# Antibody variants against an Albugo 2Fe-2S ferredoxin

Target, the 2Fe-2S ferredoxin from Albugo: MWHRSVHINFKNPDDTIAQVKAHTGMSILEVAHQNEIELEGACESSMACSTCHVILEDDVYESLEPACEDEEDMLDMAFGLTDTSRLGCQVIVNKEMEGTTVSHLLSEILV

Starting antibody Fv, numbered sequentially along each chain: VH: EVQLVESGGGLVQPDGSLRLSCAVSGYTNIKVLVMNWIRQAPGKGLEWVASVLPYGITYYNPSVKGRITISRDDSKNTFYLQMNSLRAEDTAVYYCARGVLVLSGLVFVVWGQGTLVTVSS VL: DIQLTQSPSSLSASVGDRVTITCRASQSISKKFPKNSNWYQQKPGKAPKLLIYASDKLLSGVPSRFSGSGSGTDFTLTISSLQPEDFATYYCQQYGKKPLTFGQGTKVEIK

A model of the two together, with the target as the first chain:
């Protein structure tokens, strides 16, 4: 049961796609980090930032529990917000996400 | 290294139009860039004007909304600022800047040299 | 809109002095992201140059005599030992709310 997995497509702004194997119960942020996808997660799933902002497909977005007020407040601060935006730390992989595409903006570490 | 060169500034009459360009070099795929226009009136401070993000997402300062359009042409490695219905308060040096999304906000990490727009009656 | 007020608007200082510039927001920007300011240096006839991001993070290549601090409504830029190349105008910028806004600037002049 907890070993069930789906395939998720991470889409970069340059239109390249990385398909990864994702275990149900993991957050999109956790999946991205385990697969070296450049999705920032400065607050490590605490909803203290909007750096893990992702853009979902309509059907997946509508299938999720609505974002709580704290998540909506964080998203309001994000650049690139869309009608199907969520925080990747709050989106938990489920079996209905097989083959879905998750889009994100690249974040750079300033060095 | 990324370099930004603005062009298209000049003298324009009130209610006129002008298109500014920002040529990007040192980067092969500008689709991932967050590009911005910031202006500075003579002797004054900085004002954010507009941003264009990947996926065609744009943001505008309310002070210029409806008169200014930011756009990109990825095949020419160029970003544009179309300015219409220009007024005296639009007189400024216009900088294009590469932005980076850090945490919840936008940081302007590389700036061009600027191009002067003068709106004179 | 968030108005940022820098203090002082100008100052005169000697090489080696400790310089402190403050930036105050007209209202609380974010309690969840209290470190939401950037600092830029601008010399006459030149474009601004980023020094500090996220209130206290030094951009790579910027001398360690520059530091930033503060959160919420009050932010500070400090130059621990002023050098000849540091005579310039400094701007704070907030990104906690749209539209993005800058302080009015602080001109640092040679005494």
């Amino acid at each position: 049961m907890w070993h069930r997995s789906v395939h998720i497509n991470f889409k970069n702004p340059d239109d390249t796609i990385a398909q990864v194997k994702a275990h149900t119960g993991m957050s999109i942020l956790e999946v991205a980090h385990q697969n070296e996808i450049e999705l920032e997660g400065a607050c490590e799933s605490s909803m203290a930032c909007s750096t893990c902002h992702v853009i979902l497909e309509d059907d997946v977005y509508e299938s999720l529990e609505p974002a709580c007020e704290d998540e909506e407040d964080m998203l309001d601060m994000a650049f690139g917000l869309t009608d199907t935006s969520r925080l990747g730390c709050q989106v938990i992989v489920n079996k209905e996400m097989e083959g879905t595409t998750v889009s994100h903006l690249l974040s750079e570490i300033l060095v | 290294e990324v370099q930004l060169v603005e062009s298209g500034g000049g003298l324009v009459q009130p209610d006129g139009s002008l298109r500014l360009s920002c040529a990007v070099s040192g980067y092969t795929n500008i689709k991932v860039l967050v590009m911005n226009w910031i202006r500075q009136a003579p002797g004054k401070g900085l004002e954010w004007v507009a941003s264009v993000l990947p996926y065609g997402i744009t943001y505008y300062n309310p002070s210029v909304k409806g008169r200014i359009t930011i756009s990109r042409d990825d095949s020419k490695n160029t970003f544009y600022l179309q300015m219409n219905s220009l007024r005296a308060e639009d007189t400024a040096v216009y900088y294009c800047a590469r932005g980076v999304l850090v945490l919840s906000g936008l940081v302007f990490v590389v700036w061009g040299q600027g191009t002067l727009v003068t709106v004179s009656s | 809109d968030i108005q940022l007020t820098q203090s002082p608007s100008s100052l005169s200082a000697s090489v080696g002095d400790r310089v402190t510039i403050t930036c105050r927001a007209s209202q609380s920007i974010s309690k969840k992201f209290p470190k939401n300011s950037n600092w830029y240096q601008q010399k006459p006839g030149k474009a601004p140059k980023l020094l500090i991001y996220a209130s206290d993070k030094l951009l790579s290549g910027v001398p360690s005599r520059f530091s930033g601090s503060g959160s919420g409504t009050d932010f500070t830029l400090t130059i621990s030992s002023l050098q000849p190349e540091d005579f310039a105008t400094y701007y704070c910028q907030q990104y906690g709310k749209k539209p993005l806004t800058f302080g009015q600037g602080t001109k640092v002049e040679i005494k």

All structures and binding outcomes here are computer predictions, not measurements.

## Heavy CDR3 and the target's tail

Q: H:V100, in the antibody's heavy CDR3, rests against E108 and L110 of the target. Would H:V100->A be a gain or a loss for binding?

A: A predicted gain. Alanine keeps only the E108 contact, but H:L101 now forms a backbone hydrogen bond with E108. H:Y55 and H:S104 add bonds to the backbone of N12 and S50 respectively, while light-chain L:F33 leaves M77. (Unprefixed residues are the target's.) The smaller side chain probably lets the loop settle closer. This variant becomes the parent sequence, on which further substitutions are made.

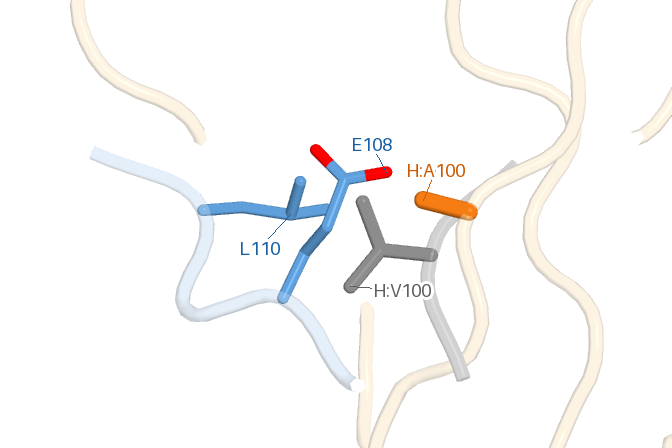
H:V100->A beside E108 and L110, with the old side chain gray, the new one orange and target residues blue. Throughout, dashed lines are the polar contacts of just the one model drawn; the text goes by what most predictions agree on, which may be fewer bonds.

## The CDR2 loops and light CDR1

Q: H:S51 touches F79, and L:S60 lies against V111, bonded backbone to backbone. Is binding worse or better with H:S51->F and L:S60->D?

A: Neither; it is predicted to stay about the same. Both positions keep their partners, but the V111 hydrogen bond goes and H:Y59 loses F79 and G80. Light CDR1 picks up A42, C43 and T51, which may compensate. The parent sequence stands.

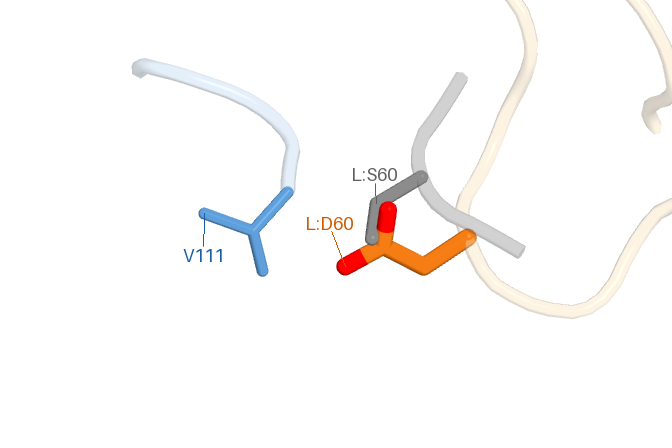
L:S60->D next to target V111.

Q: L:F33, in CDR1, contacts C49. Does L:F33->L give the target a stronger partner than the parent sequence?

A: No, a roughly equivalent one in the model. Leucine sits against M77 instead, L:K32 gains a salt bridge to D70, and L:Y53 loses its bond to the L110 backbone. An aromatic ring seems unnecessary here. The substitution is not kept.

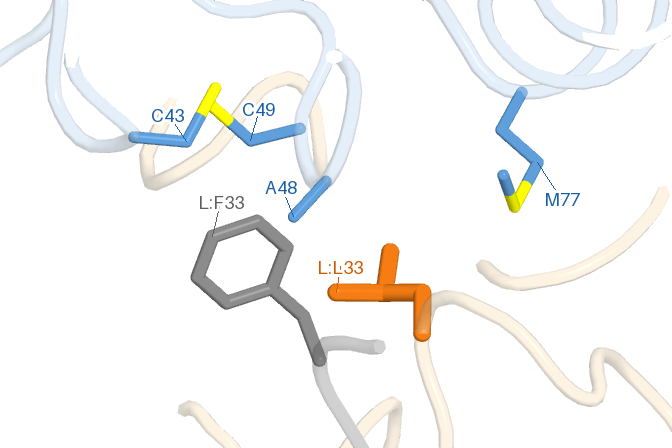
L:F33->L among target C43, A48, C49 and M77.

## The loop from K11 to D15

Q: H:K31, in CDR1, leans on D14 and forms a salt bridge with D15. H:K31->F: good idea or bad idea for binding?

A: Bad idea by the prediction; binding drops sharply, and the model finds no reliable placement for the antibody. Phenylalanine removes a positive charge and puts a bulky nonpolar ring beside two aspartates, a likely mismatch. It is discarded.

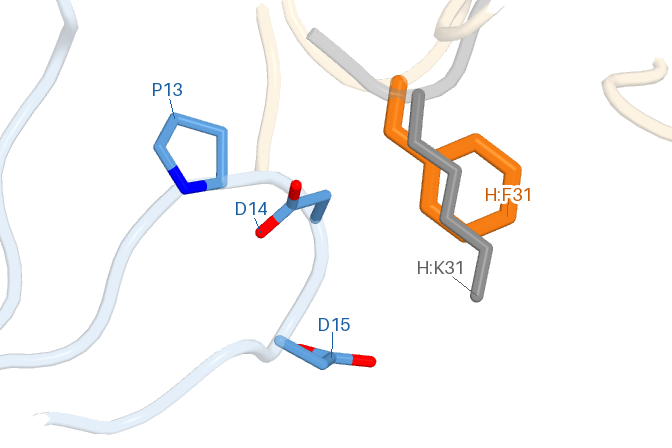
H:K31->F near target P13, D14 and D15.

Q: H:Y55, in CDR2, hydrogen-bonds to the backbone of K11, N12 and H104 and touches K11, P13, I55, S103, H104 and L105. Would H:Y55->H be a gain or a loss?

A: A computed gain. Histidine retains K11, P13, S103 and the H104 bond, and adds a hydrogen bond to D15, which H:K31 no longer bridges. H:S104 gains contact with A78 and a backbone bond with F79, although H:I57 loses G80 and L:K98 loses A78. A compact polar ring may suit this acidic loop better despite touching less of it. The substitution is carried forward.

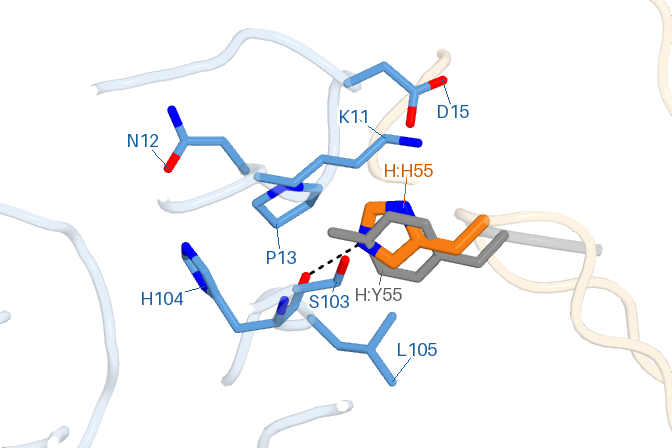
H:Y55->H with target K11, N12, P13, D15 and S103 to L105.

## The CDR3 loops and the F79 patch

Q: L:K97, in CDR3, has no lasting contact with the target. Is binding worse or better with L:K97->R?

A: Neither; the prediction is essentially unchanged. Arginine finds no stable partner either, so exchanging one positive side chain for another presumably matters little. The parent sequence keeps lysine.

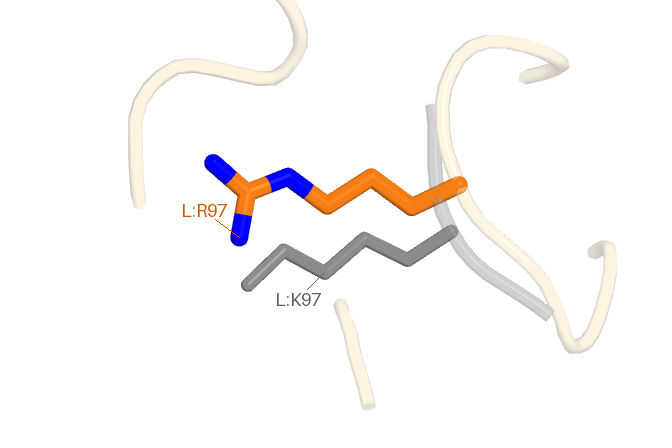
L:K97->R, with no target residue near enough to draw.

Q: H:Y59, in CDR2, contacts F79 and G80 and bonds to the L81 backbone. H:S104, in CDR3, touches S50 and A78 and hydrogen-bonds to the backbone of S50, T51 and F79. Do H:Y59->H and H:S104->G make a stronger partner?

A: Yes, a stronger one is predicted. Histidine stays on F79 and G80 without the L81 bond, and glycine keeps just the F79 backbone bond. Framework H:W48 now reaches F79, while L:Y53 loses its L110 bond. The contacts do not readily explain the gain, though smaller residues may ease the fit around F79. Both substitutions are kept, and neither can be credited alone.

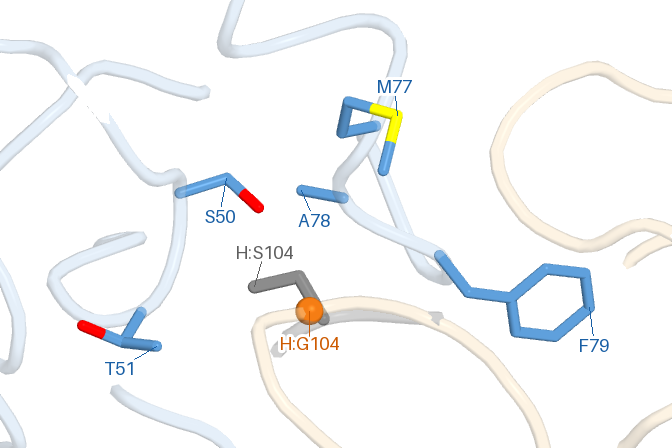
H:S104->G beside target S50, T51, M77, A78 and F79.

Q: H:P54, in CDR2, nestles against P13 and L105, and H:G104 bonds to the F79 backbone. H:P54->L with H:G104->L: good idea or bad idea?

A: Bad idea; modelled affinity falls steeply, with no dependable docking. Losing proline could reshape CDR2, and leucine could crowd the CDR3 tip. Either might be responsible, and both are dropped.

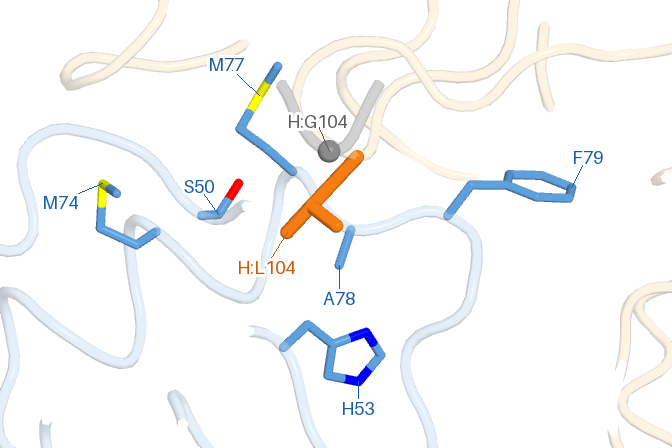
H:G104->L near target S50, H53, M74 and M77 to F79.

## Around P13 and the heavy CDR3 tip

Q: H:V32, in CDR1, sits against P13 and D14. Would H:V32->W be a gain or a loss?

A: A large predicted loss, leaving the complex without a trustworthy structure. Tryptophan is probably too big for the space valine fills against this loop. Valine stays.

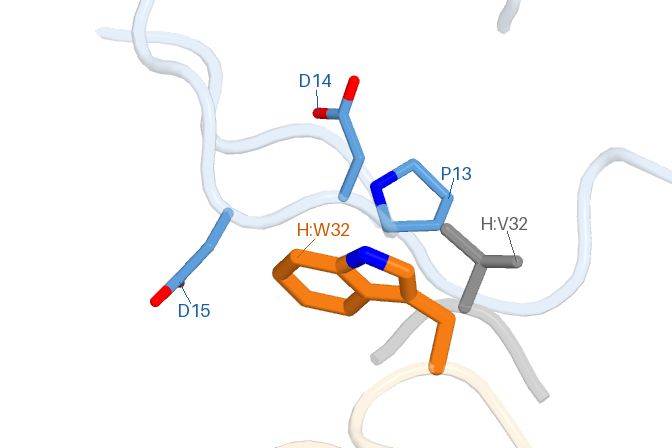
H:V32->W beside target P13, D14 and D15.

Q: H:H55 touches K11, P13 and S103 and bonds to D15 and the H104 backbone, while H:G104 bonds to F79. Is binding worse or better with H:H55->T and H:G104->S?

A: Much worse in the model, which cannot settle on a binding mode. Earlier parent sequences tolerated H:S104, so suspicion falls on threonine, which may be too short to reach histidine's partners. The pairing leaves that unproven. Neither substitution is kept.

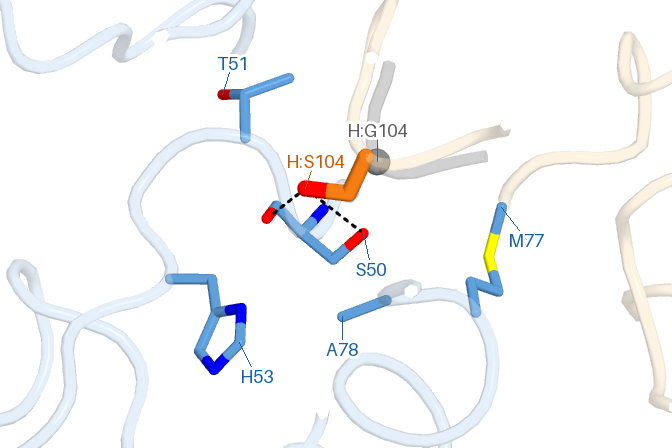
H:G104->S near target S50, T51, H53, M77 and A78.

Q: H:P54 rests on P13 and L105, and H:G104 has its backbone bond with F79. Do H:P54->L and H:G104->V make a stronger partner?

A: No, a far weaker one is expected, with no credible bound arrangement. Both variants containing H:P54->L fare badly, but both also enlarge H:G104, so a lost proline and a crowded tip remain equally possible causes. The parent sequence is unchanged.

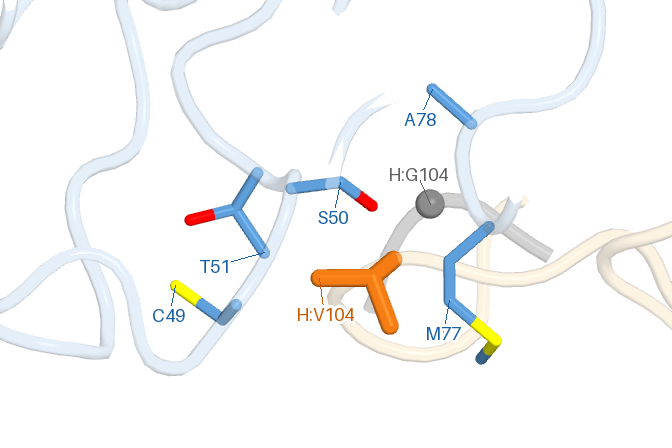
H:G104->V overlaid on the earlier pose, near target C49, S50, T51, M77 and A78.

## The helix at D76 and M77

Q: H:G105, in CDR3, only grazes M77, and L:K97 now just brushes D76. H:G105->L with L:K97->R: good idea or bad idea?

A: Good idea; predicted affinity rises. Leucine packs against M77, a natural nonpolar match, while arginine makes no steady contact. Since L:K97->R alone changed little in an earlier parent sequence, leucine is the likelier cause. Both are carried forward.

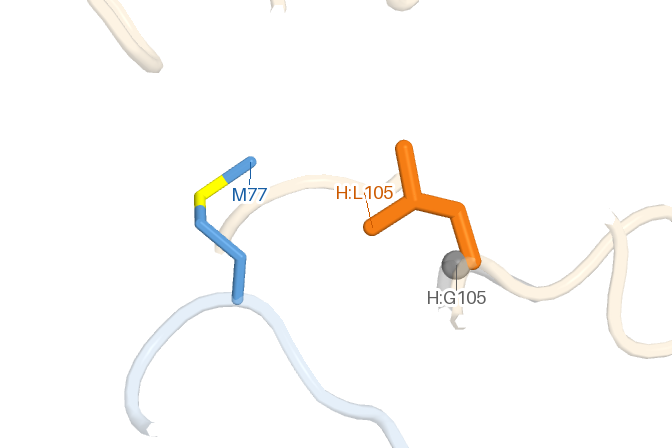
H:G105->L next to target M77.

Q: L:G96, in CDR3, makes only glancing contact with D76 and M77. Would L:G96->Y be a gain or a loss?

A: A modelled gain. Tyrosine lies against D76, L:R97 forms a backbone bond with D76, and L:Y95 meets M77 and F79. Heavy CDR3 gives up some ground: H:L101 and H:G104 lose F79, and H:L103 loses T51. The ring seems to fill open space and draw light CDR3 onto the helix. This variant becomes the parent sequence.

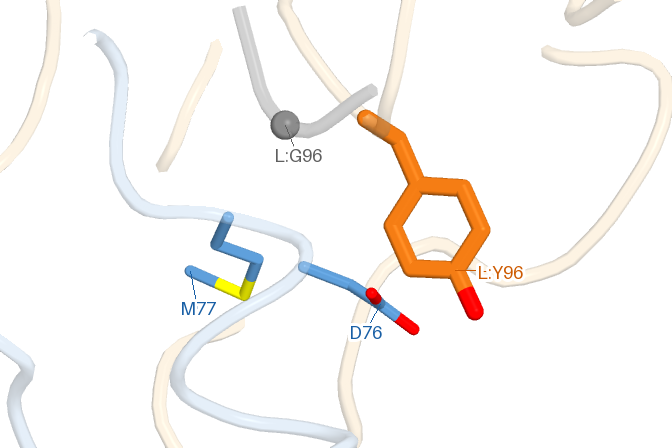
L:G96->Y beside target D76 and M77, with the old binder overlaid on the new pose.

## Heavy CDR2 and light CDR3

Q: H:P54 contacts P13 and L105, while L:L100 scarcely reaches F79. Is binding worse or better with H:P54->R and L:L100->F?

A: Far worse, as computed, and no convincing complex emerges. A long, charged arginine likely suits that nonpolar spot poorly. Every variant replacing this proline does badly, though always with a second substitution, and phenylalanine could also contribute here. Both are discarded.

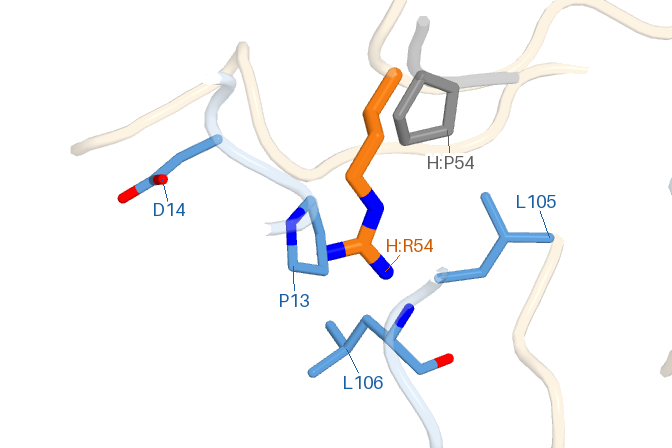
H:P54->R overlaid on the earlier pose, near target P13, D14, L105 and L106.

## The whole interface

The best design carries H:Y55->H, H:Y59->H, H:V100->A, H:S104->G, H:G105->L, L:G96->Y and L:K97->R. Its predicted binding is far better than the starting antibody's, and its interface is modelled with confidence.

Its sequence: VH: EVQLVESGGGLVQPDGSLRLSCAVSGYTNIKVLVMNWIRQAPGKGLEWVASVLPHGITHYNPSVKGRITISRDDSKNTFYLQMNSLRAEDTAVYYCARGALVLGLLVFVVWGQGTLVTVSS VL: DIQLTQSPSSLSASVGDRVTITCRASQSISKKFPKNSNWYQQKPGKAPKLLIYASDKLLSGVPSRFSGSGSGTDFTLTISSLQPEDFATYYCQQYYRKPLTFGQGTKVEIK

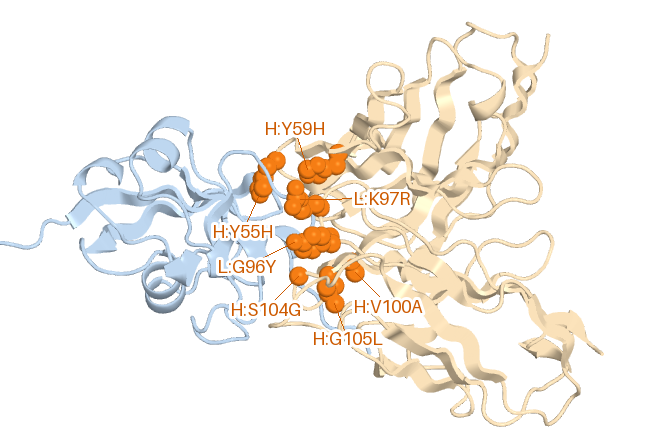
The final complex, with the target pale blue, the binder pale orange and side chains that differ from the start as orange spheres.

At F79, the predictions favor a largely aromatic and nonpolar surround, including H:W48, H:L53, H:H59, H:L106 and L:Y95, with small H:G104 nearby. The D76 and M77 helix appears to welcome added bulk: L:Y96 and probably H:L105, although the latter's M77 contact does not persist in the final model.

The K11 to D15 loop seems to want a close, partly polar fit: positive H:K31, compact H:V32 and H:P54, and hydrogen-bonding H:H55. Along the tail, small H:A100 accompanies a backbone bond from H:L101 to E108, H:R98 pairs with E108's charge, and H:V102, H:V109 and L:Y53 cover L110.

The predictions argue most directly against large aromatics at H:K31 and H:V32. With less certainty, because these substitutions came in pairs, they also disfavor replacing H:P54, shortening H:H55 to threonine, or putting leucine or valine at H:G104.